Side-chain substitutions in a nanobody against a bacterial damage-inducible protein

The target is a bacterial damage-inducible protein, or possibly one domain of it. The site is a mostly helical surface, with contributions from strands and a loop.

Target sequence: MNLYYTTQFKKDYKKIKKQNKDLNKLQDVIDILFNNIELNPKHNDHPLSGEWKGHRDCHIEPDWILIYRRTSDELILERTGSHSDLFK

Starting nanobody (VHH): EVQLVESGGGVVQPGGSLRLSCAASGFTLSIHNMSWVRQAPGKGPEWVSSISGLFGDTLYADSVKGRFTISRDNSKNTLYLQMNSLRPEDTALYYCAKEGSRGKYFDYSSQGTLVTVSS

In silico complex, binder last:
Amino acid sequence: MNLYYTTQFKKDYKKIKKQNKDLNKLQDVIDILFNNIELNPKHNDHPLSGEWKGHRDCHIEPDWILIYRRTSDELILERTGSHSDLFK
Amino acid sequence: EVQLVESGGGVVQPGGSLRLSCAASGFTLSIHNMSWVRQAPGKGPEWVSSISGLFGDTLYADSVKGRFTISRDNSKNTLYLQMNSLRPEDTALYYCAKEGSRGKYFDYSSQGTLVTVSS
Repeated sequence: MNLYYTTQFKKDYKKIKKQNKDLNKLQDVIDILFNNIELNPKHNDHPLSGEWKGHRDCHIEPDWILIYRRTSDELILERTGSHSDLFK
Repeated sequence: EVQLVESGGGVVQPGGSLRLSCAASGFTLSIHNMSWVRQAPGKGPEWVSSISGLFGDTLYADSVKGRFTISRDNSKNTLYLQMNSLRPEDTALYYCAKEGSRGKYFDYSSQGTLVTVSS
């Protein structure tokens, strides 16, 4: 499994860090996804449609979202942040 | 089960070099933020260096900047600290740690390996 992240994901991550969010929660979810393990239902992992078709949305916290895409050999991190920041 | 096992400590002369290793199991080291911490006899813990999990950005305490290098080998799930130009004040128990939740600095740490710098 190869891990990739977009330039925007890195910017989103820095914003979350400045908001003093618990980055360990995000990293734990990414670790589970990277090892191709099914997420606990509490993360509400689900496919997206529209402009994000082919991507998935999972919740680190109720208003903290990770947008990602996963194939058999790649995990691509697209965005992370609040619903309002990511879906305007 | 999360485990961190360090090695590479020992006795070295001033100006010498050592490389510490910290093998991780139970998590993917390259995704998590990792640190080296040291504790001299009779003193509290001192942060030495960190590496960002996802991005690989490194940070160093002023006391070690330019002499120590943190690195990792993702294929071996192992963290390293290369220590050059060692001084007697670098004598301490060195351990690696995985950054924890907001209410704690670290949620897992190794037991430590002793580095003694003396002539």

All structures and binding outcomes here come from computation, and none has been measured. Numbering is sequential along each chain rather than by an antibody scheme.

In the starting model, the binder's CDR1 (Thr28, Ile31, His32, Asn33) lies along the target helix carrying Gln27, Ile30, Asp31, Phe34 and Asn35. Binder Leu54 and Phe55, in CDR2, cover an aromatic patch around target Tyr5, Phe9 and Tyr13, while CDR3 reaches the target loop at Asn20. Each mutant is made from the current lead, the best design so far, and compared with it. A substitution is carried forward only when it improves the prediction.

R102K changes a CDR3 arginine that rests against target Asn20 and hydrogen-bonds to its backbone. Predicted affinity increases, and this mutant becomes the current lead. Lys102 keeps the hydrogen bond without the packing. A compact amine may suit this loop better than a broad guanidinium, though the contacts alone do not explain the gain.

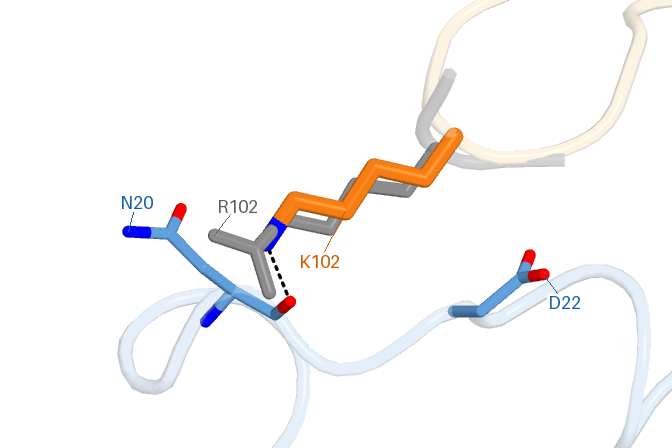
R102K beside target Asn20 and Asp22, with the old side chain in gray, the new one in orange and target residues in blue. The close-ups each come from a single predicted structure, whose polar contacts are dashed; only those that persist from model to model count as bonds in the text.

N33T replaces an asparagine that, in the current lead, only grazes target Gln27. Predicted binding is essentially unchanged, so Asn33 stays. Threonine makes the same marginal contact, which suggests that it adds little and costs little.

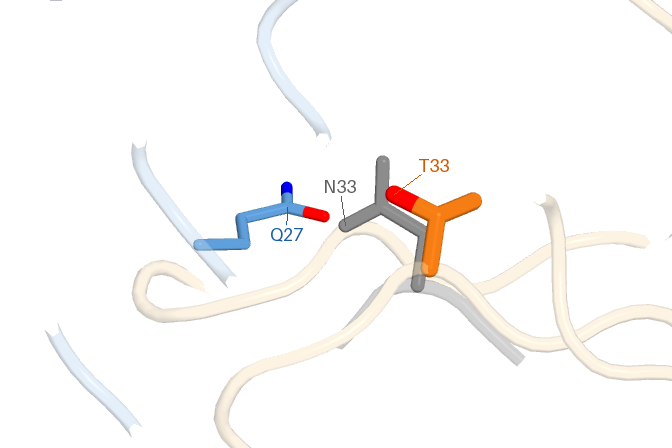
N33T with target Gln27.

T28E alters a threonine that hydrogen-bonds to target Asp31 through both backbone and side chain, bonds to Asn35 and leans on Phe34. The predicted loss is large. The mutant cannot be placed on the target with confidence, so its contacts are unknown. A likely cause is that glutamate removes the hydroxyl donor and brings a negative charge next to Asp31.

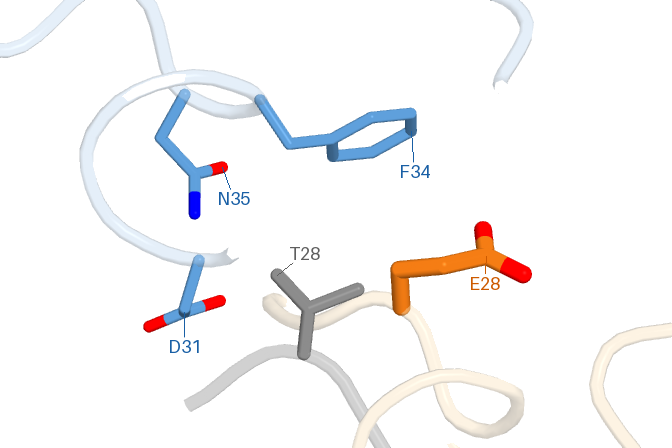
T28E with target Asp31, Phe34 and Asn35.

H32G removes a ring that sits against target Gln27 and hydrogen-bonds to Asp31. Predicted affinity is far lower, and no reliable binding mode emerges. Glycine has no side chain to make these interactions, and it may also loosen CDR1.

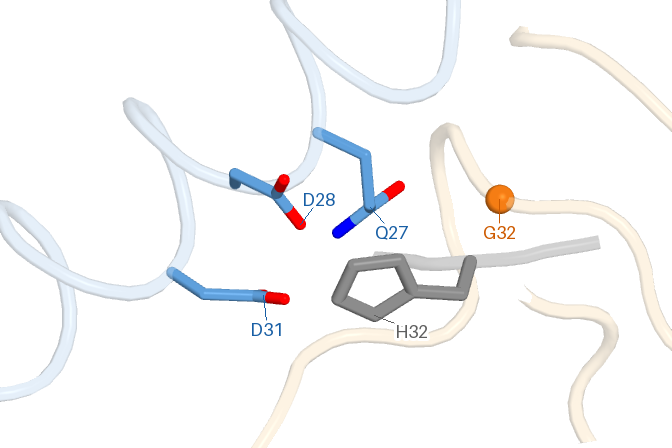
H32G with target Gln27, Asp28 and Asp31.

E99D shortens a CDR3 acid that has only faint contact with target Asn24. Predicted affinity holds about level, and the lead keeps Glu99. The backbone of Asp99 hydrogen-bonds to Asn24, apparently to little effect. An exposed hydrogen bond often just replaces one made with water.

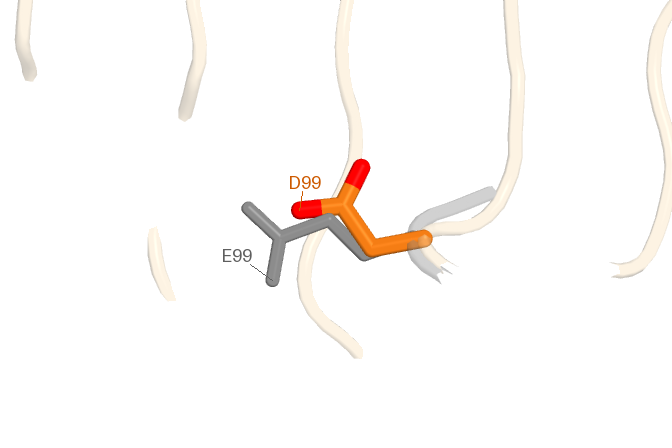
E99D, with no target residue near enough to be drawn.

S101Y puts an aromatic ring in place of a serine that brushes target Asp22 and Asn24. The modelled interface deteriorates. Tyr101 does lie against Asp22, but a bulky, rigid ring may fit this polar edge poorly, shielding the carboxylate from water without offering it a hydrogen bond.

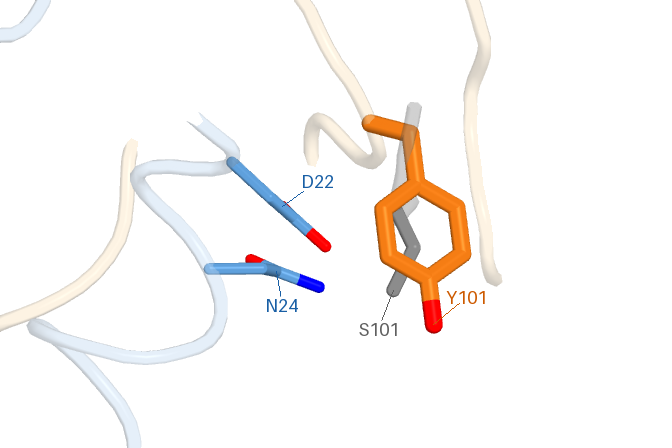
S101Y with target Asp22 and Asn24.

Y105L changes a CDR3 tyrosine that has no lasting contact with the target. Predicted binding is improved, and the substitution joins R102K in the current lead. Leu105 makes no consistent contact either, so the interface offers no direct explanation. An effect on the shape of CDR3 is one possibility.

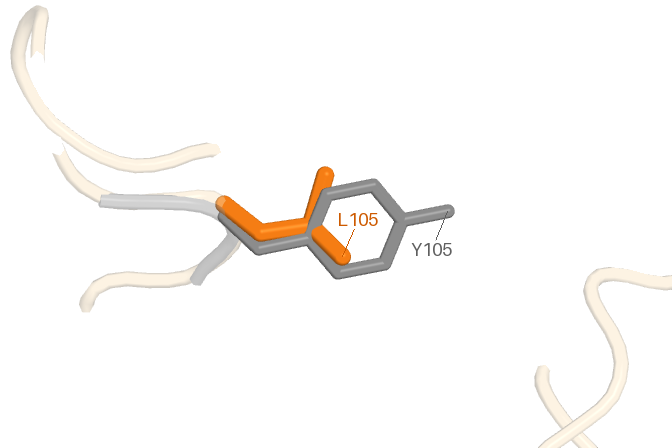
Y105L, with no target residue close enough to show.

H32Y puts a larger ring where the binder's histidine contacts target Gln27 and hydrogen-bonds to Asp31. Predicted affinity is higher, so the lead now includes Tyr32. The tyrosine preserves those interactions, packs against Asp31 and adds a hydrogen bond to target Asp28. Its longer reach probably lets it engage more of this acidic helix face. Elsewhere, the backbone of binder Lys102 gains a hydrogen bond to target Asp22, while binder Asn33 loses one to Gln27.

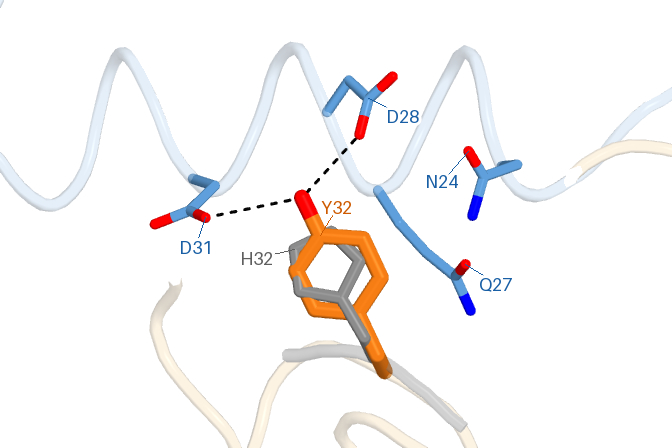
H32Y with target Asn24, Gln27, Asp28 and Asp31.

S101K introduces a positive charge at the serine that skims target Asp22 and Asn24. There is no appreciable change in predicted binding, and Ser101 stays. Lys101 settles against Asn24 without forming a salt bridge to Asp22. A flexible chain seems easier to accommodate here than tyrosine, but a nearby opposite charge does not guarantee pairing.

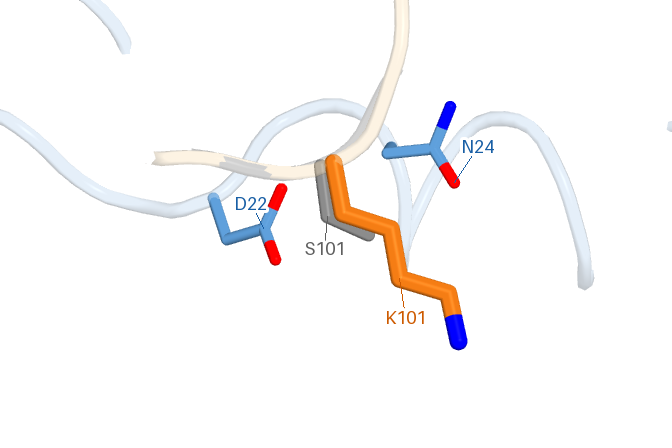
S101K with target Asp22 and Asn24.

D57E lengthens a CDR2 aspartate that scarcely reaches target Lys10. Predicted affinity is about the same, leaving Asp57 in the lead. Glu57 does form a salt bridge with Lys10. Its benefit may be offset by the cost of desolvating and ordering these flexible, charged side chains.

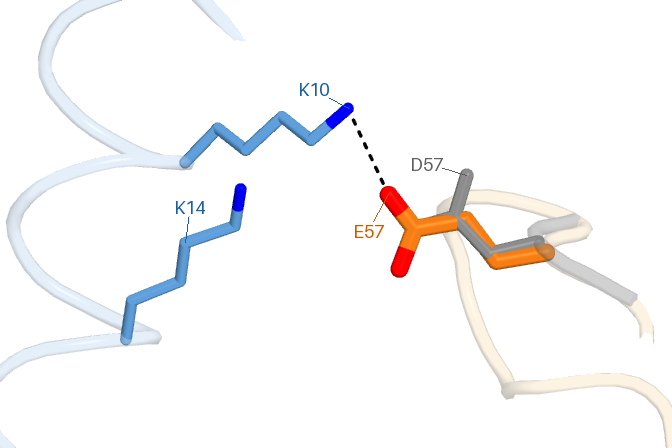
D57E with target Lys10 and Lys14.

F55L replaces the binder ring nestled among target Tyr5, Phe9, Lys10 and Tyr13. Predicted affinity decreases. Leu55 still touches Tyr5, Lys10 and Tyr13 and picks up target Lys14, but it loses Phe9. New backbone hydrogen bonds, from binder Ile31 to target Gln27 and binder Leu54 to target Tyr5, do not compensate. The patch appears to prefer a broad aromatic face to a smaller, branched hydrophobe.

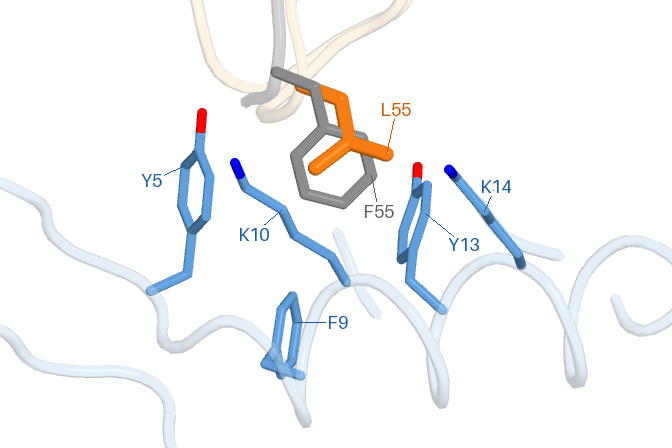
F55L with target Tyr5, Phe9, Lys10, Tyr13 and Lys14.

T28H substitutes an imidazole for the threonine that bonds to target Asp31 and Asn35 and touches Phe34. Predicted binding is sharply reduced. His28 retains the Phe34 packing and the Asn35 bond, but neither its backbone nor its side chain bonds to Asp31. Binder Lys102 also loses its bond to target Asn20. The ring is probably too large to let CDR1 sit as closely against the helix.

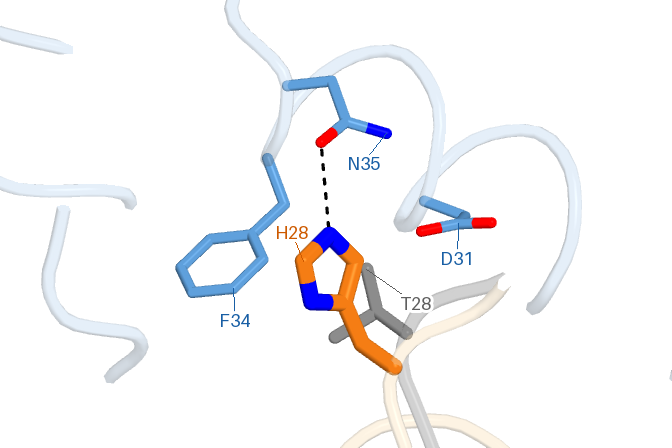
T28H with target Asp31, Phe34 and Asn35.

K98Y changes a lysine at the base of CDR3 that makes only glancing contact with target Asn24. The result is a predicted loss. Tyr98 finds no steady partner on the target. Binder Lys102 loses its hydrogen bonds to target Asn20 and Asp22, and binder Ile31 leaves target Phe34, although the backbones of binder Ile31 and Glu99 gain bonds to target Gln27 and Asn24, respectively. These scattered changes suggest that Lys98 helps position the binding loops.

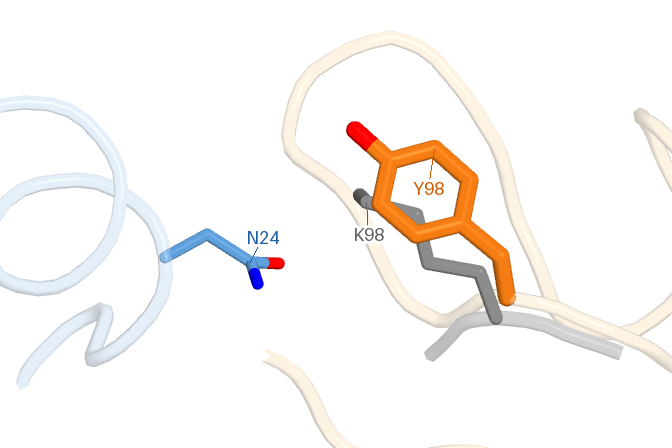
K98Y with target Asn24.

T28R brings a long, positive side chain to the threonine's place beside target Asp31, Phe34 and Asn35. Predicted affinity decreases steeply. Arg28 keeps only the Phe34 packing, and binder Ile31 loses its own contact with that ring. Although arginine complements Asp31 in charge, the hydrogen bonds are gone. Taken with glutamate and histidine, this suggests that size and hydrogen-bond geometry matter more here than charge.

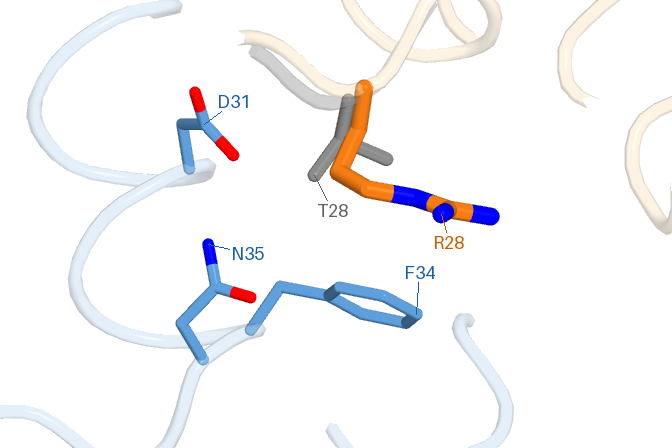
T28R with target Asp31, Phe34 and Asn35.

D57W swaps the aspartate on the fringe of target Lys10 for a large indole. Predicted affinity is lower. Trp57 lies against target Lys10 and Lys14, binder Tyr32 adds packing with target Asp28, and the backbone bonds gained with K98Y appear again. However, binder Ile31, Leu54 and Lys102 lose their interactions with target Phe34, Ile30 and Asn20, respectively. The added bulk may shift the nanobody, trading central contacts for less useful ones.

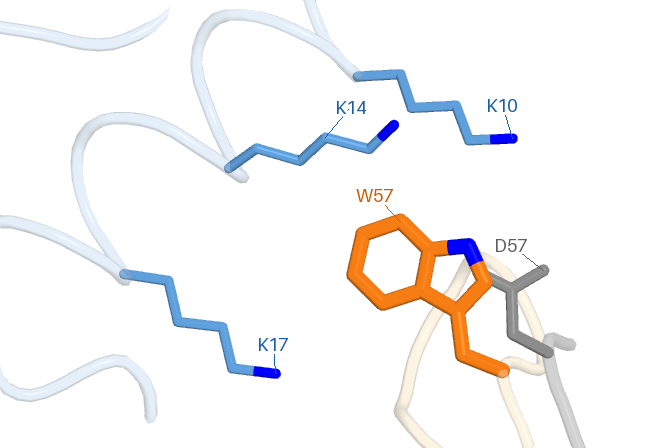
D57W with target Lys10, Lys14 and Lys17.

F55Q places a polar amide where phenylalanine meets target Tyr5, Phe9, Lys10 and Tyr13. Predicted binding is greatly reduced, with no dependable model of the complex. Glutamine presumably cannot supply the nonpolar surface that leucine partly preserves, which would explain the larger penalty.

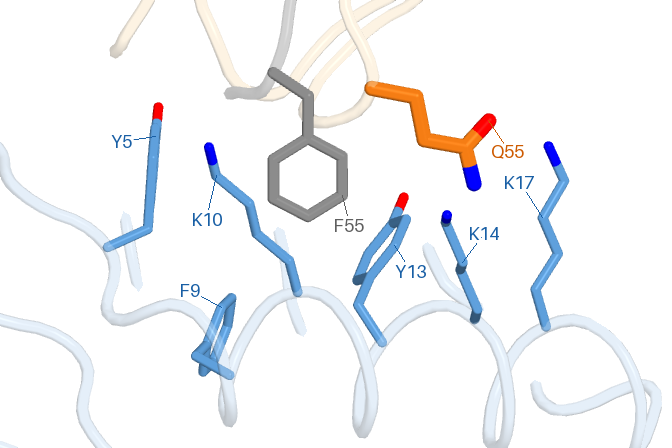
F55Q with target Tyr5, Phe9, Lys10, Tyr13, Lys14 and Lys17.

N33S shrinks the asparagine that lightly touches target Gln27. Predicted affinity decreases. Ser33 has the same faint contact, so the contacts do not account for the result. Since threonine is tolerated, the position may need a little more bulk than serine provides to support the surrounding loops.

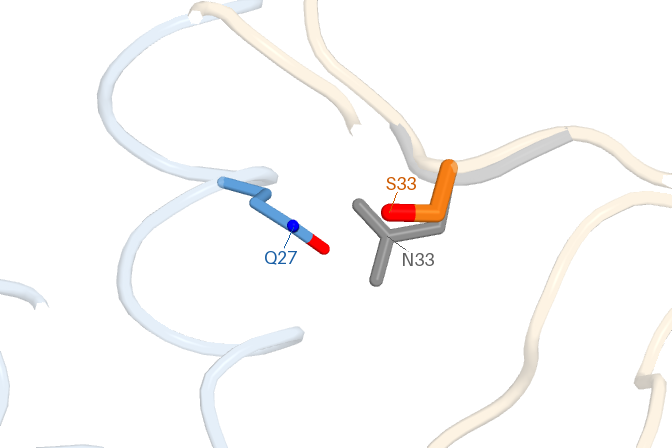
N33S with target Gln27.

Y32Q replaces the tyrosine that packs against target Gln27 and Asp31 and hydrogen-bonds to Asp28 and Asp31. The modelled interface deteriorates severely. Gln32 keeps those hydrogen bonds and the Gln27 contact, but no longer packs against Asp31. Binder Lys102 loses its bond to target Asn20 and its packing with Asp22. A new salt bridge from binder Lys98 to target Asp28 and a contact from binder Leu54 to Gln27 do not make up for this. The ring itself probably matters, for its flat surface and rigidity.

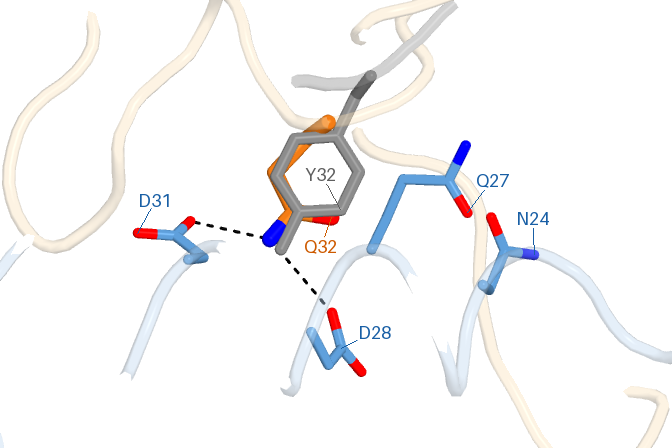
Y32Q with target Asn24, Gln27, Asp28 and Asp31.

The best design in the series carries H32Y, R102K and Y105L. Its predicted affinity is far higher than that of the starting nanobody, and its interface is modelled with confidence.

Final sequence: EVQLVESGGGVVQPGGSLRLSCAASGFTLSIYNMSWVRQAPGKGPEWVSSISGLFGDTLYADSVKGRFTISRDNSKNTLYLQMNSLRPEDTALYYCAKEGSKGKLFDYSSQGTLVTVSS

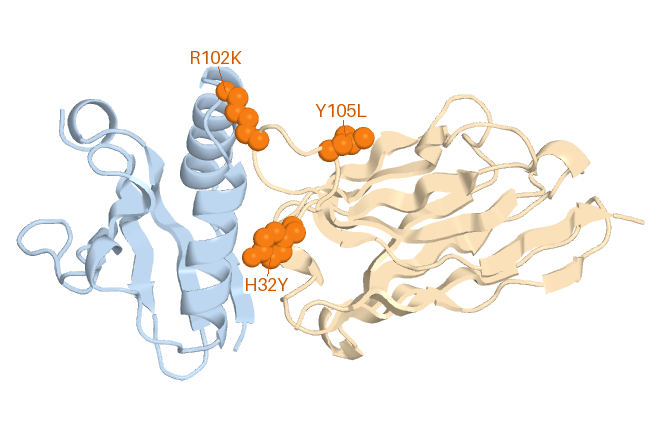
The whole final complex, with the target in pale blue, the binder in pale orange and the side chains that differ from the start as orange spheres.

Against this target, the predictions favor a binder that fits closely along the Asp31 helix while covering the neighboring aromatic patch. At binder position 28 they favor threonine, whose small side chain bonds to target Asp31 and Asn35. At position 32 they favor a ring that can donate a hydrogen bond, with tyrosine ahead of histidine. Phenylalanine is the best residue tried at position 55, against target Tyr5, Phe9 and Tyr13. Binder Ile31 and Leu54 supply hydrophobic packing between these positions, though neither is varied here. In CDR3, lysine is preferred to arginine at 102, beside target Asn20 and Asp22, and leucine to tyrosine at 105, probably for indirect reasons.

The predictions disfavor larger side chains at binder position 28, loss of the ring at 32 or 55, serine at 33, and bulky aromatics at 57, 98 or 101. Extra polar contacts at the rim, as at 57 and 99, bring no predicted gain, so preserving the central fit takes priority over adding them.